Side-chain edits at the interface of a nanobody and a MarR-family regulator

The starting design was a 114-residue nanobody (VHH) set against a largely helical surface of a MarR-family DNA-binding transcriptional regulator from Tepidiphilus. Structures and effects on binding alike were predicted computationally, and none was measured. Residues are numbered sequentially along each chain, without an antibody numbering scheme.

Target sequence: MNTTDHFGVLLHEVARSWRTELDRRLRHLGLSQSQWLVLIKLPEEGLTQTALARKVGIEGSTLVRLLDRLQANGWIERRDVPGDRRAKRVVPTAKAKTLQHEVAVIAQALREQLLAGIDPARVAIAAEVLSQLRQKLENLHD

Starting design: QVQLVESGGGLVQVGGSLRLSCVVSGSIFLTDTLGWYRQAPGKRREMVADIDWLDYTIYAGSVKGRFTISRDNAKKTSYLQMNNVKPEDTGVYYCRLFDGTAYWGQGTQVTVSS

In CDR1, Thr31 lay against target Ile40 and Lys41, and Asp32 paired with target Lys55. In CDR2, Asp50 and Asp52 formed salt bridges with target Arg134 and Arg111, respectively, while Trp53, Leu54, Tyr56 and Ile58 covered target Ile40, Ala104, Ala107, Arg111 and Ala127. Arg96 of CDR3 paired with target Glu138, close to the like charge of Arg134. Framework residues Tyr37, Arg45 and Lys76 made polar contacts with target Arg134, Gln135 and Glu45, respectively. Each mutant was compared with the baseline, the best design up to that point.

1. Leu30Gln/Thr31Tyr, applied to CDR1, yielded a binder predicted to be looser than the baseline. Leu30 had grazed target Gln100, and Thr31 had rested on target Ile40 and Lys41. The mutant could not be placed reliably. A tyrosine ring may have crowded the threonine's site, but the edits were not separated.

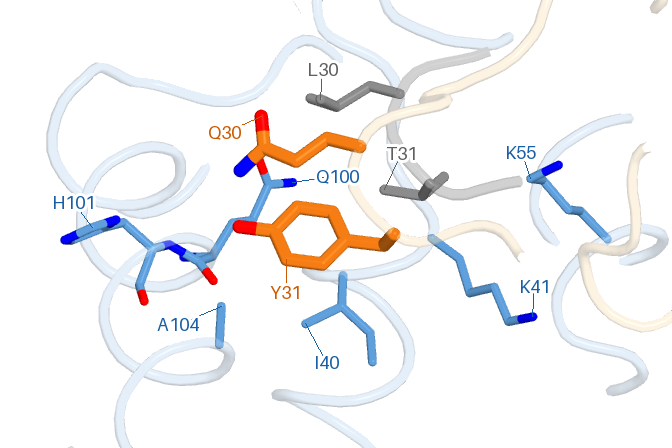
Leu30Gln/Thr31Tyr near target Ile40, Lys41 and Gln100, with old side chains gray, new ones orange and target residues blue. Each close-up shows one of several predicted models, with close polar atoms joined by dashes; the description keeps to bonds found in a majority of the models.

2. The Ser27His/Asp32Tyr/Asp99Asn mutant was predicted to bind less strongly than the baseline. Ser27 had been marginally in contact with target Glu45, while Asp32 paired with target Lys55 and Asp99 lay at its edge. No dependable pose emerged, possibly because negative charge had been stripped from around that lysine.

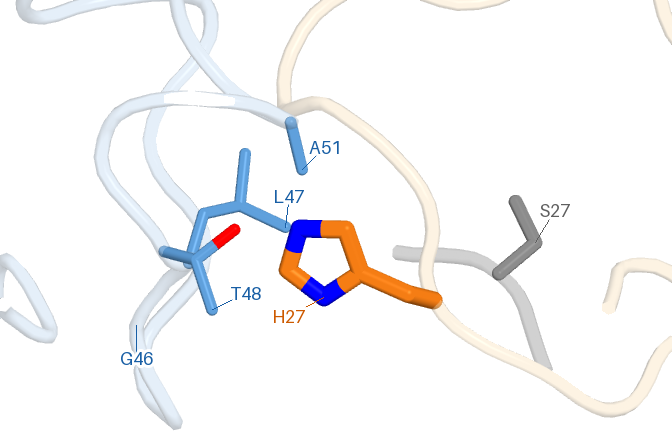
Ser27His near target Leu47, Thr48 and Ala51, with the mutant superposed on the baseline pose.

3. With Thr31Gln/Asp99Tyr, predicted binding was compromised. Larger, neutral side chains replaced the threonine beside target Ile40 and Lys41 and the CDR3 aspartate near target Lys55. The mutant's position was uncertain, so added bulk and lost charge could not be told apart.

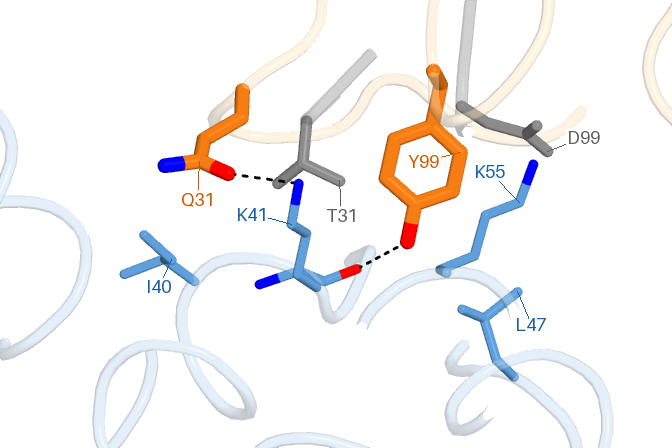
Thr31Gln/Asp99Tyr with target Ile40, Lys41, Leu47 and Lys55.

4. The edits Thr31Asn/Asp52Leu/Ile58Leu loosened the modelled hold on the target. They altered the side chains against target Ile40, Lys41 and Ala127 and removed the charge paired with target Arg111. Again there was no trustworthy pose. Every mutant so far that replaced Thr31 had fared poorly, though each carried other edits.

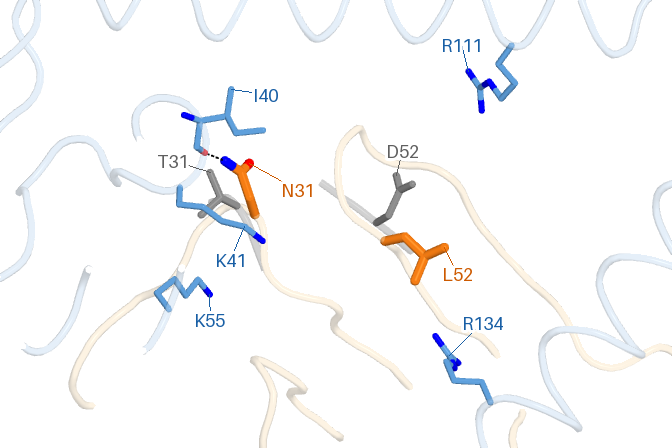
Thr31Asn and Asp52Leu with target Ile40, Lys41, Arg111 and Arg134.

5. With Phe29Ser/Leu34Met/Phe98Tyr, the target was predicted to be held far more tightly. None of the original residues had made a lasting target contact. Ser29 now nestled against target Lys41 and Lys55, Tyr98 brushed target Glu138, and Met34 stayed out of contact. Binder Thr31 also gained a hydrogen bond to target Lys41. A small polar residue may have let CDR1 settle between the lysines, although no edit was isolated. This mutant became the baseline.

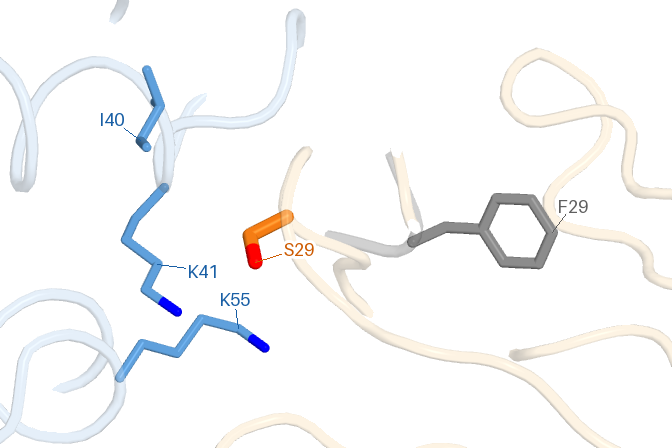
Phe29Ser near target Ile40, Lys41 and Lys55, with the earlier binder superposed on the mutant's pose.

6. Thr31Ser/Thr57Lys/Tyr98Phe yielded a looser binder in the prediction. Ser31 still lay on target Ile40 and Lys41 but lacked the hydrogen bond to the lysine. Phe98 lost the faint contact with target Glu138, and position 57 in CDR2 touched the target neither before nor after. Binder Ser29 exchanged packing on target Lys55 for a hydrogen bond, and Leu54 left target Gln108. The lost bond at position 31 was one possible cause, and the baseline was kept.

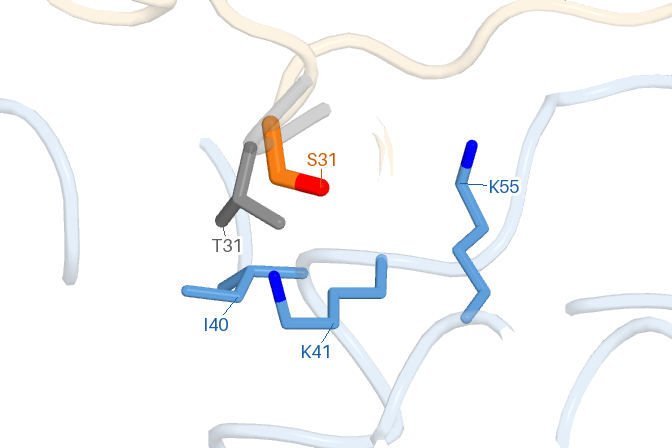
Thr31Ser with target Ile40, Lys41 and Lys55.

7. The Leu30Gln/Asp50Lys/Leu54Trp mutant was expected to bind far less strongly than the baseline. Leu30 had covered target Ile40 and Gln100, Asp50 had paired with target Arg134, and Leu54 had fitted against target Ala104, Ala107 and Gln108. No credible pose remained. Lysine might have been repelled by the arginine, or tryptophan might have been too large to lie against the helix.

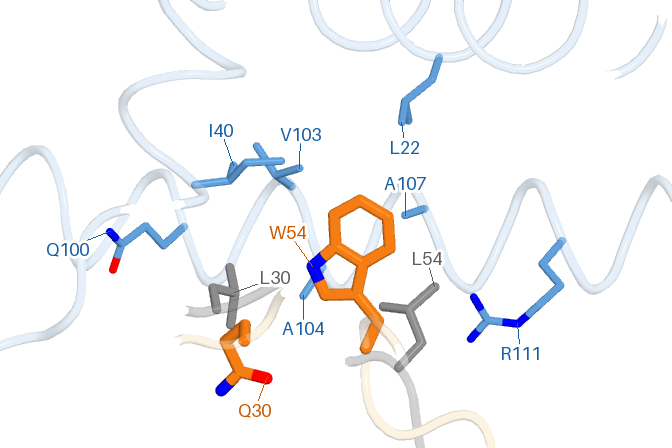
Leu30Gln and Leu54Trp with target Ile40, Gln100, Ala104 and Ala107.

8. Trp53Phe left predicted binding essentially untouched. The CDR2 tryptophan had rested on target Ala104, whereas the smaller ring made no persistent contact. Binder Ser27 gained packing on target Pro43 as Ser29 lost it on Lys55. The indole appeared dispensable in this baseline, but the edit was not kept.

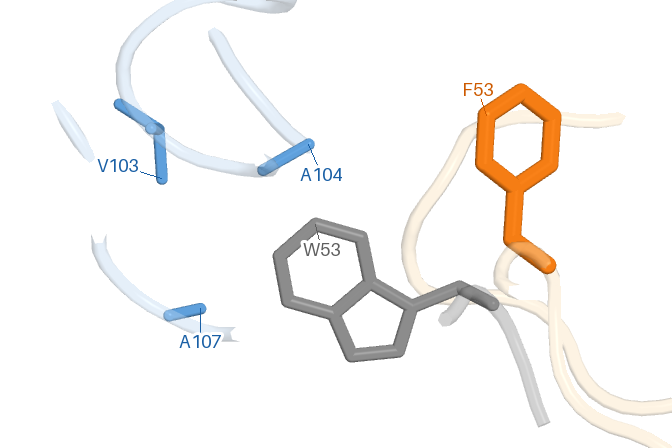
Trp53Phe with target Val103, Ala104 and Ala107.

9. Thr31Ser/Asp52Leu/Tyr98Phe made the computed hold neither appreciably tighter nor looser. Ser31 only skimmed target Ile40 and Lys41, Leu52 gave up the salt bridge to target Arg111, and Phe98 still grazed target Glu138. Binder Ser27 and Ser29 reached target Pro43, and Ser27 hydrogen-bonded to Glu45, perhaps offsetting contacts lost at target Lys55, Gln100 and Ala104. Neither the Arg111 salt bridge nor the Thr31 hydrogen bond seemed indispensable. The baseline stood.

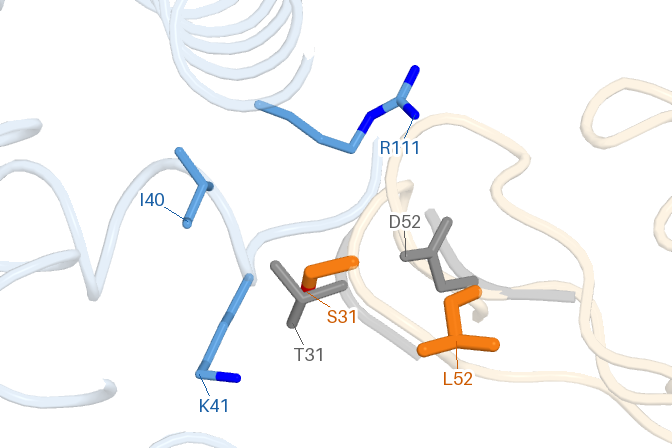
Thr31Ser and Asp52Leu with target Ile40, Lys41 and Arg111.

10. With Leu30Val, the target was predicted to be held about equally tightly. Valine covered target Ile40 and Gln100 as leucine had, suggesting that a shorter hydrophobic side chain sufficed there. Leucine was retained.

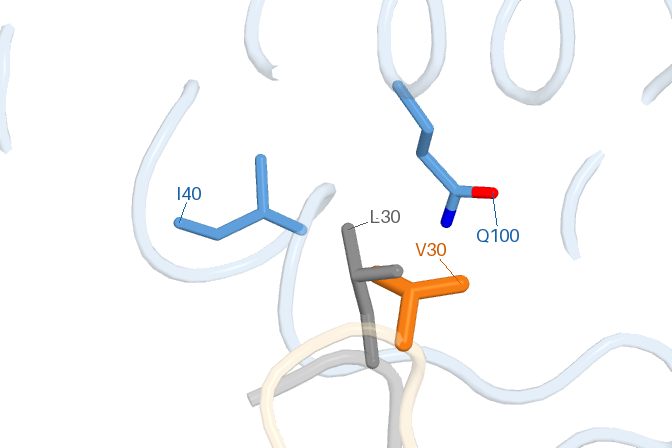
Leu30Val with target Ile40 and Gln100.

11. Leu30Tyr yielded a binder predicted to be roughly equivalent to the baseline. Tyrosine preserved the packing on target Ile40 and Gln100 and hydrogen-bonded to the Gln100 backbone, while binder Ser27 bonded to target Glu45. Such bonds may do little more than replace those made with water. The site appeared tolerant of size, and leucine again stayed.

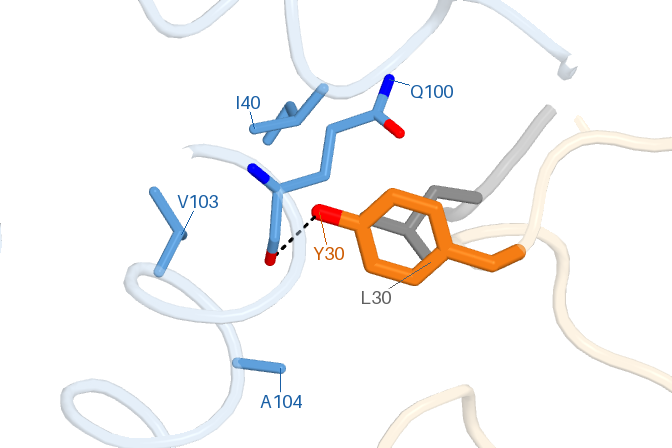
Leu30Tyr with target Ile40, Gln100, Val103 and Ala104.

12. The Thr57Lys mutant was predicted to bind more strongly and became the baseline. Neither side chain engaged the target. Binder Leu30 gained packing on target Lys41 and Leu54 lost it on Gln108, but the contacts did not explain the gain. The result suggested that the lysine had not, by itself, caused the loss in mutant 6.

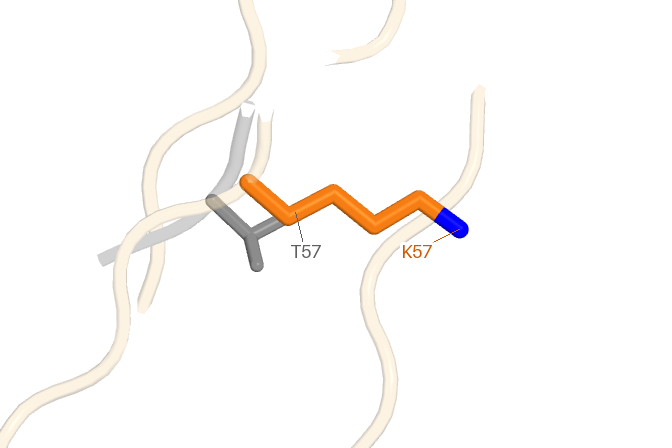
Thr57Lys, with no target residue close enough to be drawn.

13. Asp52Gln improved predicted binding and was carried forward. The salt bridge to target Arg111 disappeared, and glutamine only grazed target Arg134. Binder Leu30 moved from target Ile40 and Gln100 onto Leu42 and Pro43, Thr31 gained packing on Lys41, and Trp53 left Ala104. As in mutant 9, the salt bridge proved expendable. Giving it up may have let CDR1 seat better against the target loop.

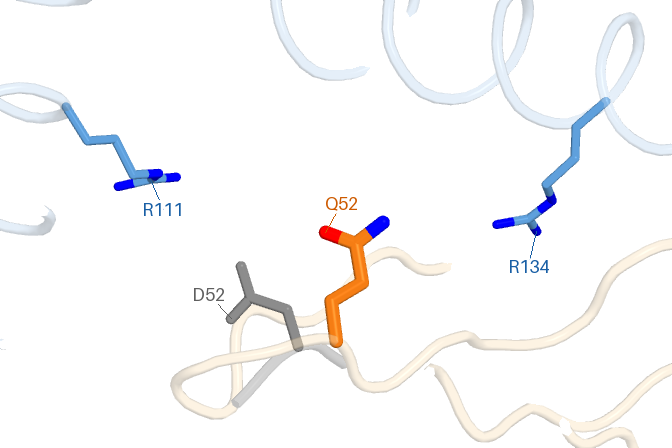
Asp52Gln with target Arg111 and Arg134.

14. Thr31Asp/Arg96Thr made the modelled hold far looser, and the binder took a different pose. Thr31 had packed on target Ile40 and Lys41 and hydrogen-bonded to the latter, whereas Asp31 merely brushed target Arg65. Arg96 had paired with target Glu138 and lain along Arg134, whereas Thr96 made no stable contact. Relieving the like-charge approach evidently did not compensate for disturbing both sites, though their shares were unresolved.

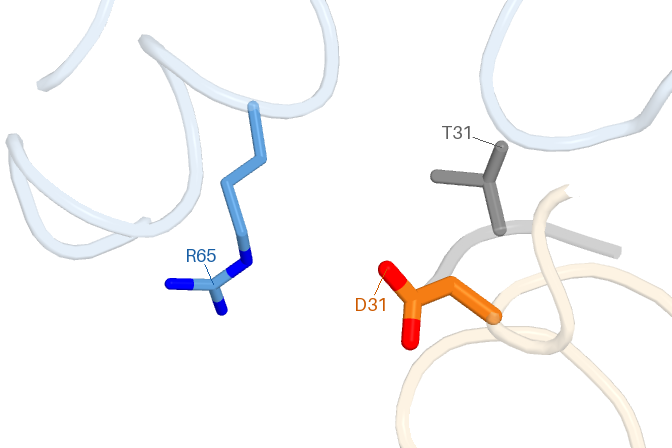
Thr31Asp near target Arg65, with the earlier binder superposed on the mutant's pose.

15. With Asp99Ser, the target was expected to be held more weakly. In this baseline, Asp99 formed salt bridges with target Arg54 and Lys55, while serine offered only hydrogen bonding to Lys55. CDR1 contacts also shifted, with Leu30 losing its backbone bond to target Lys41 and Ser29 gaining one. This single edit suggested that the basic patch needed a negative charge, so Asp99 stayed.

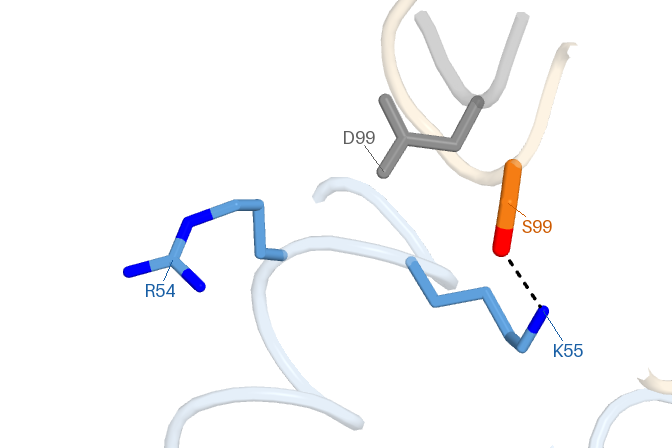
Asp99Ser with target Arg54 and Lys55.

16. Leu30Ile yielded a looser binder in the prediction. Leucine had packed on target Lys41, Leu42 and Pro43, with a backbone-to-backbone hydrogen bond to Lys41. Isoleucine made only glancing contact with target Ile40 and Gln100. Branching next to the backbone may have hindered the newer seating; the similarly branched valine had been tolerated before Leu30 moved there. The edit was dropped.

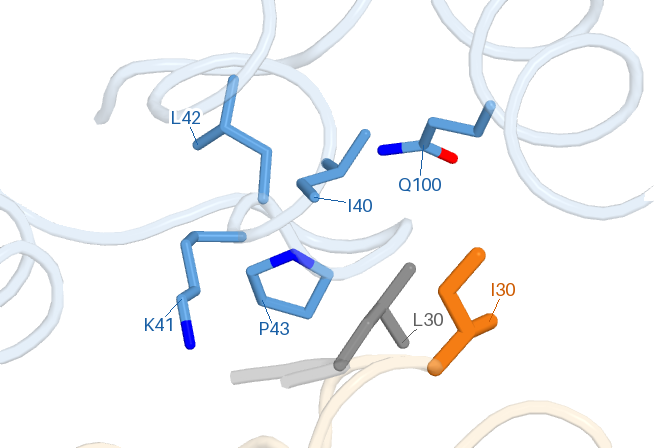
Leu30Ile with target Ile40, Lys41, Leu42, Pro43 and Gln100.

17. The Ser27Glu/Ile28Leu mutant was predicted to bind more strongly and became the baseline. Glu27 kept serine's backbone hydrogen bond to target Lys55, and also lay across target Leu47 and Ala51, bonded to the Thr48 backbone and formed a salt bridge with Arg89. Leu28, like isoleucine, only skirted target Pro43, Leu47 and Lys55. Binder Arg44 came near the like charge of target Lys136. The contacts pointed to glutamate's reach and charge, although it was not tested alone.

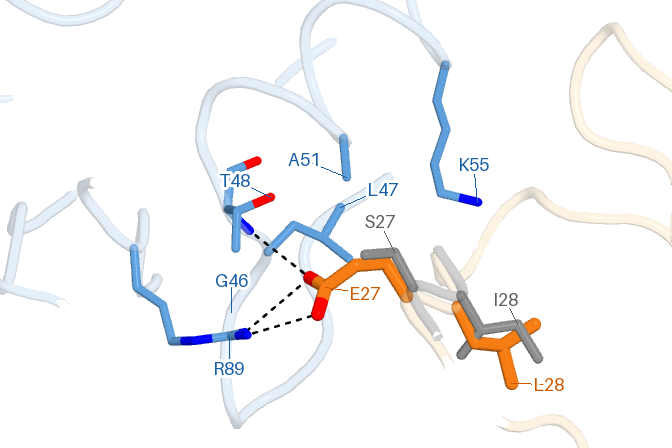
Ser27Glu/Ile28Leu with target Leu47, Thr48, Ala51, Lys55 and Arg89.

18. With Glu27Ser/Leu30Asp, predicted binding was compromised. Ser27 lost the links to target Thr48 and Arg89 and only brushed Leu47 and Lys55. Asp30 made none of leucine's contacts with target Lys41, Leu42 and Pro43. Binder Leu54 gained packing on target Ala107 and Gln108, apparently too little to offset the losses across CDR1. Either edit could have been responsible, and neither was kept.

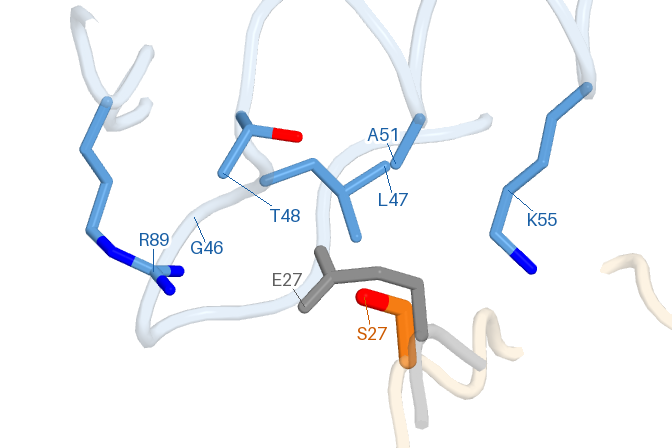
Glu27Ser with target Leu47, Thr48, Ala51, Lys55 and Arg89.

The best design overall was mutant 17, carrying Ser27Glu/Ile28Leu/Phe29Ser/Leu34Met/Asp52Gln/Thr57Lys/Phe98Tyr. It was predicted to bind far better than the starting design, and its interface was modelled with confidence.

Final design: QVQLVESGGGLVQVGGSLRLSCVVSGELSLTDTMGWYRQAPGKRREMVADIQWLDYKIYAGSVKGRFTISRDNAKKTSYLQMNNVKPEDTGVYYCRLYDGTAYWGQGTQVTVSS

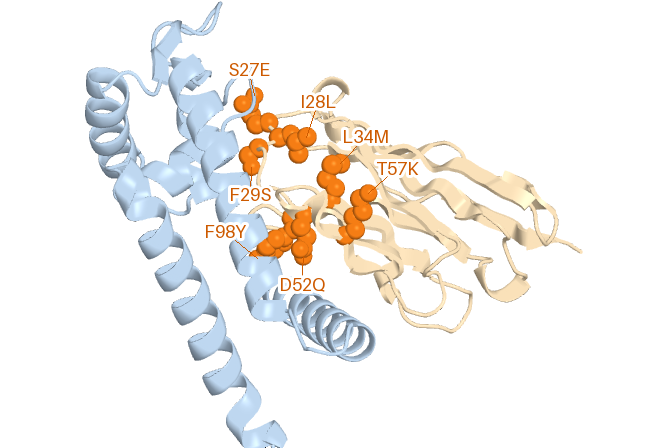
The final complex, with the target pale blue, the binder pale orange and side chains that differ from the start as orange spheres.

The predictions favored acidic binder residues facing the target's basic side chains: Glu27 at Arg89, Asp32 at Lys55, Asp50 at Arg134, and Asp99 at Arg54 and Lys55, the last supported by an isolated edit. Target Arg111 did not require such a partner, and neutral Gln52 was preferred. Along target Ile40 to Pro43, the favored binder had a small polar Ser29, an aliphatic Leu30 and a compact Thr31. Its Trp53, Leu54, Tyr56 and Ile58 supplied hydrophobic cover from target Ile40 and the Val103 to Arg111 helix across to Ala127, while Arg96 answered target Glu138. Lys57 was favored for reasons the contacts did not reveal.

The predictions argued against removing the charge at binder position 99 or placing isoleucine at 30. Less certainly, because these edits came in combinations, they disfavored glutamine or aspartate at 30, larger or charged residues at 31, lysine at 50, tryptophan at 54, and the loss of Glu27, Asp32 or Arg96.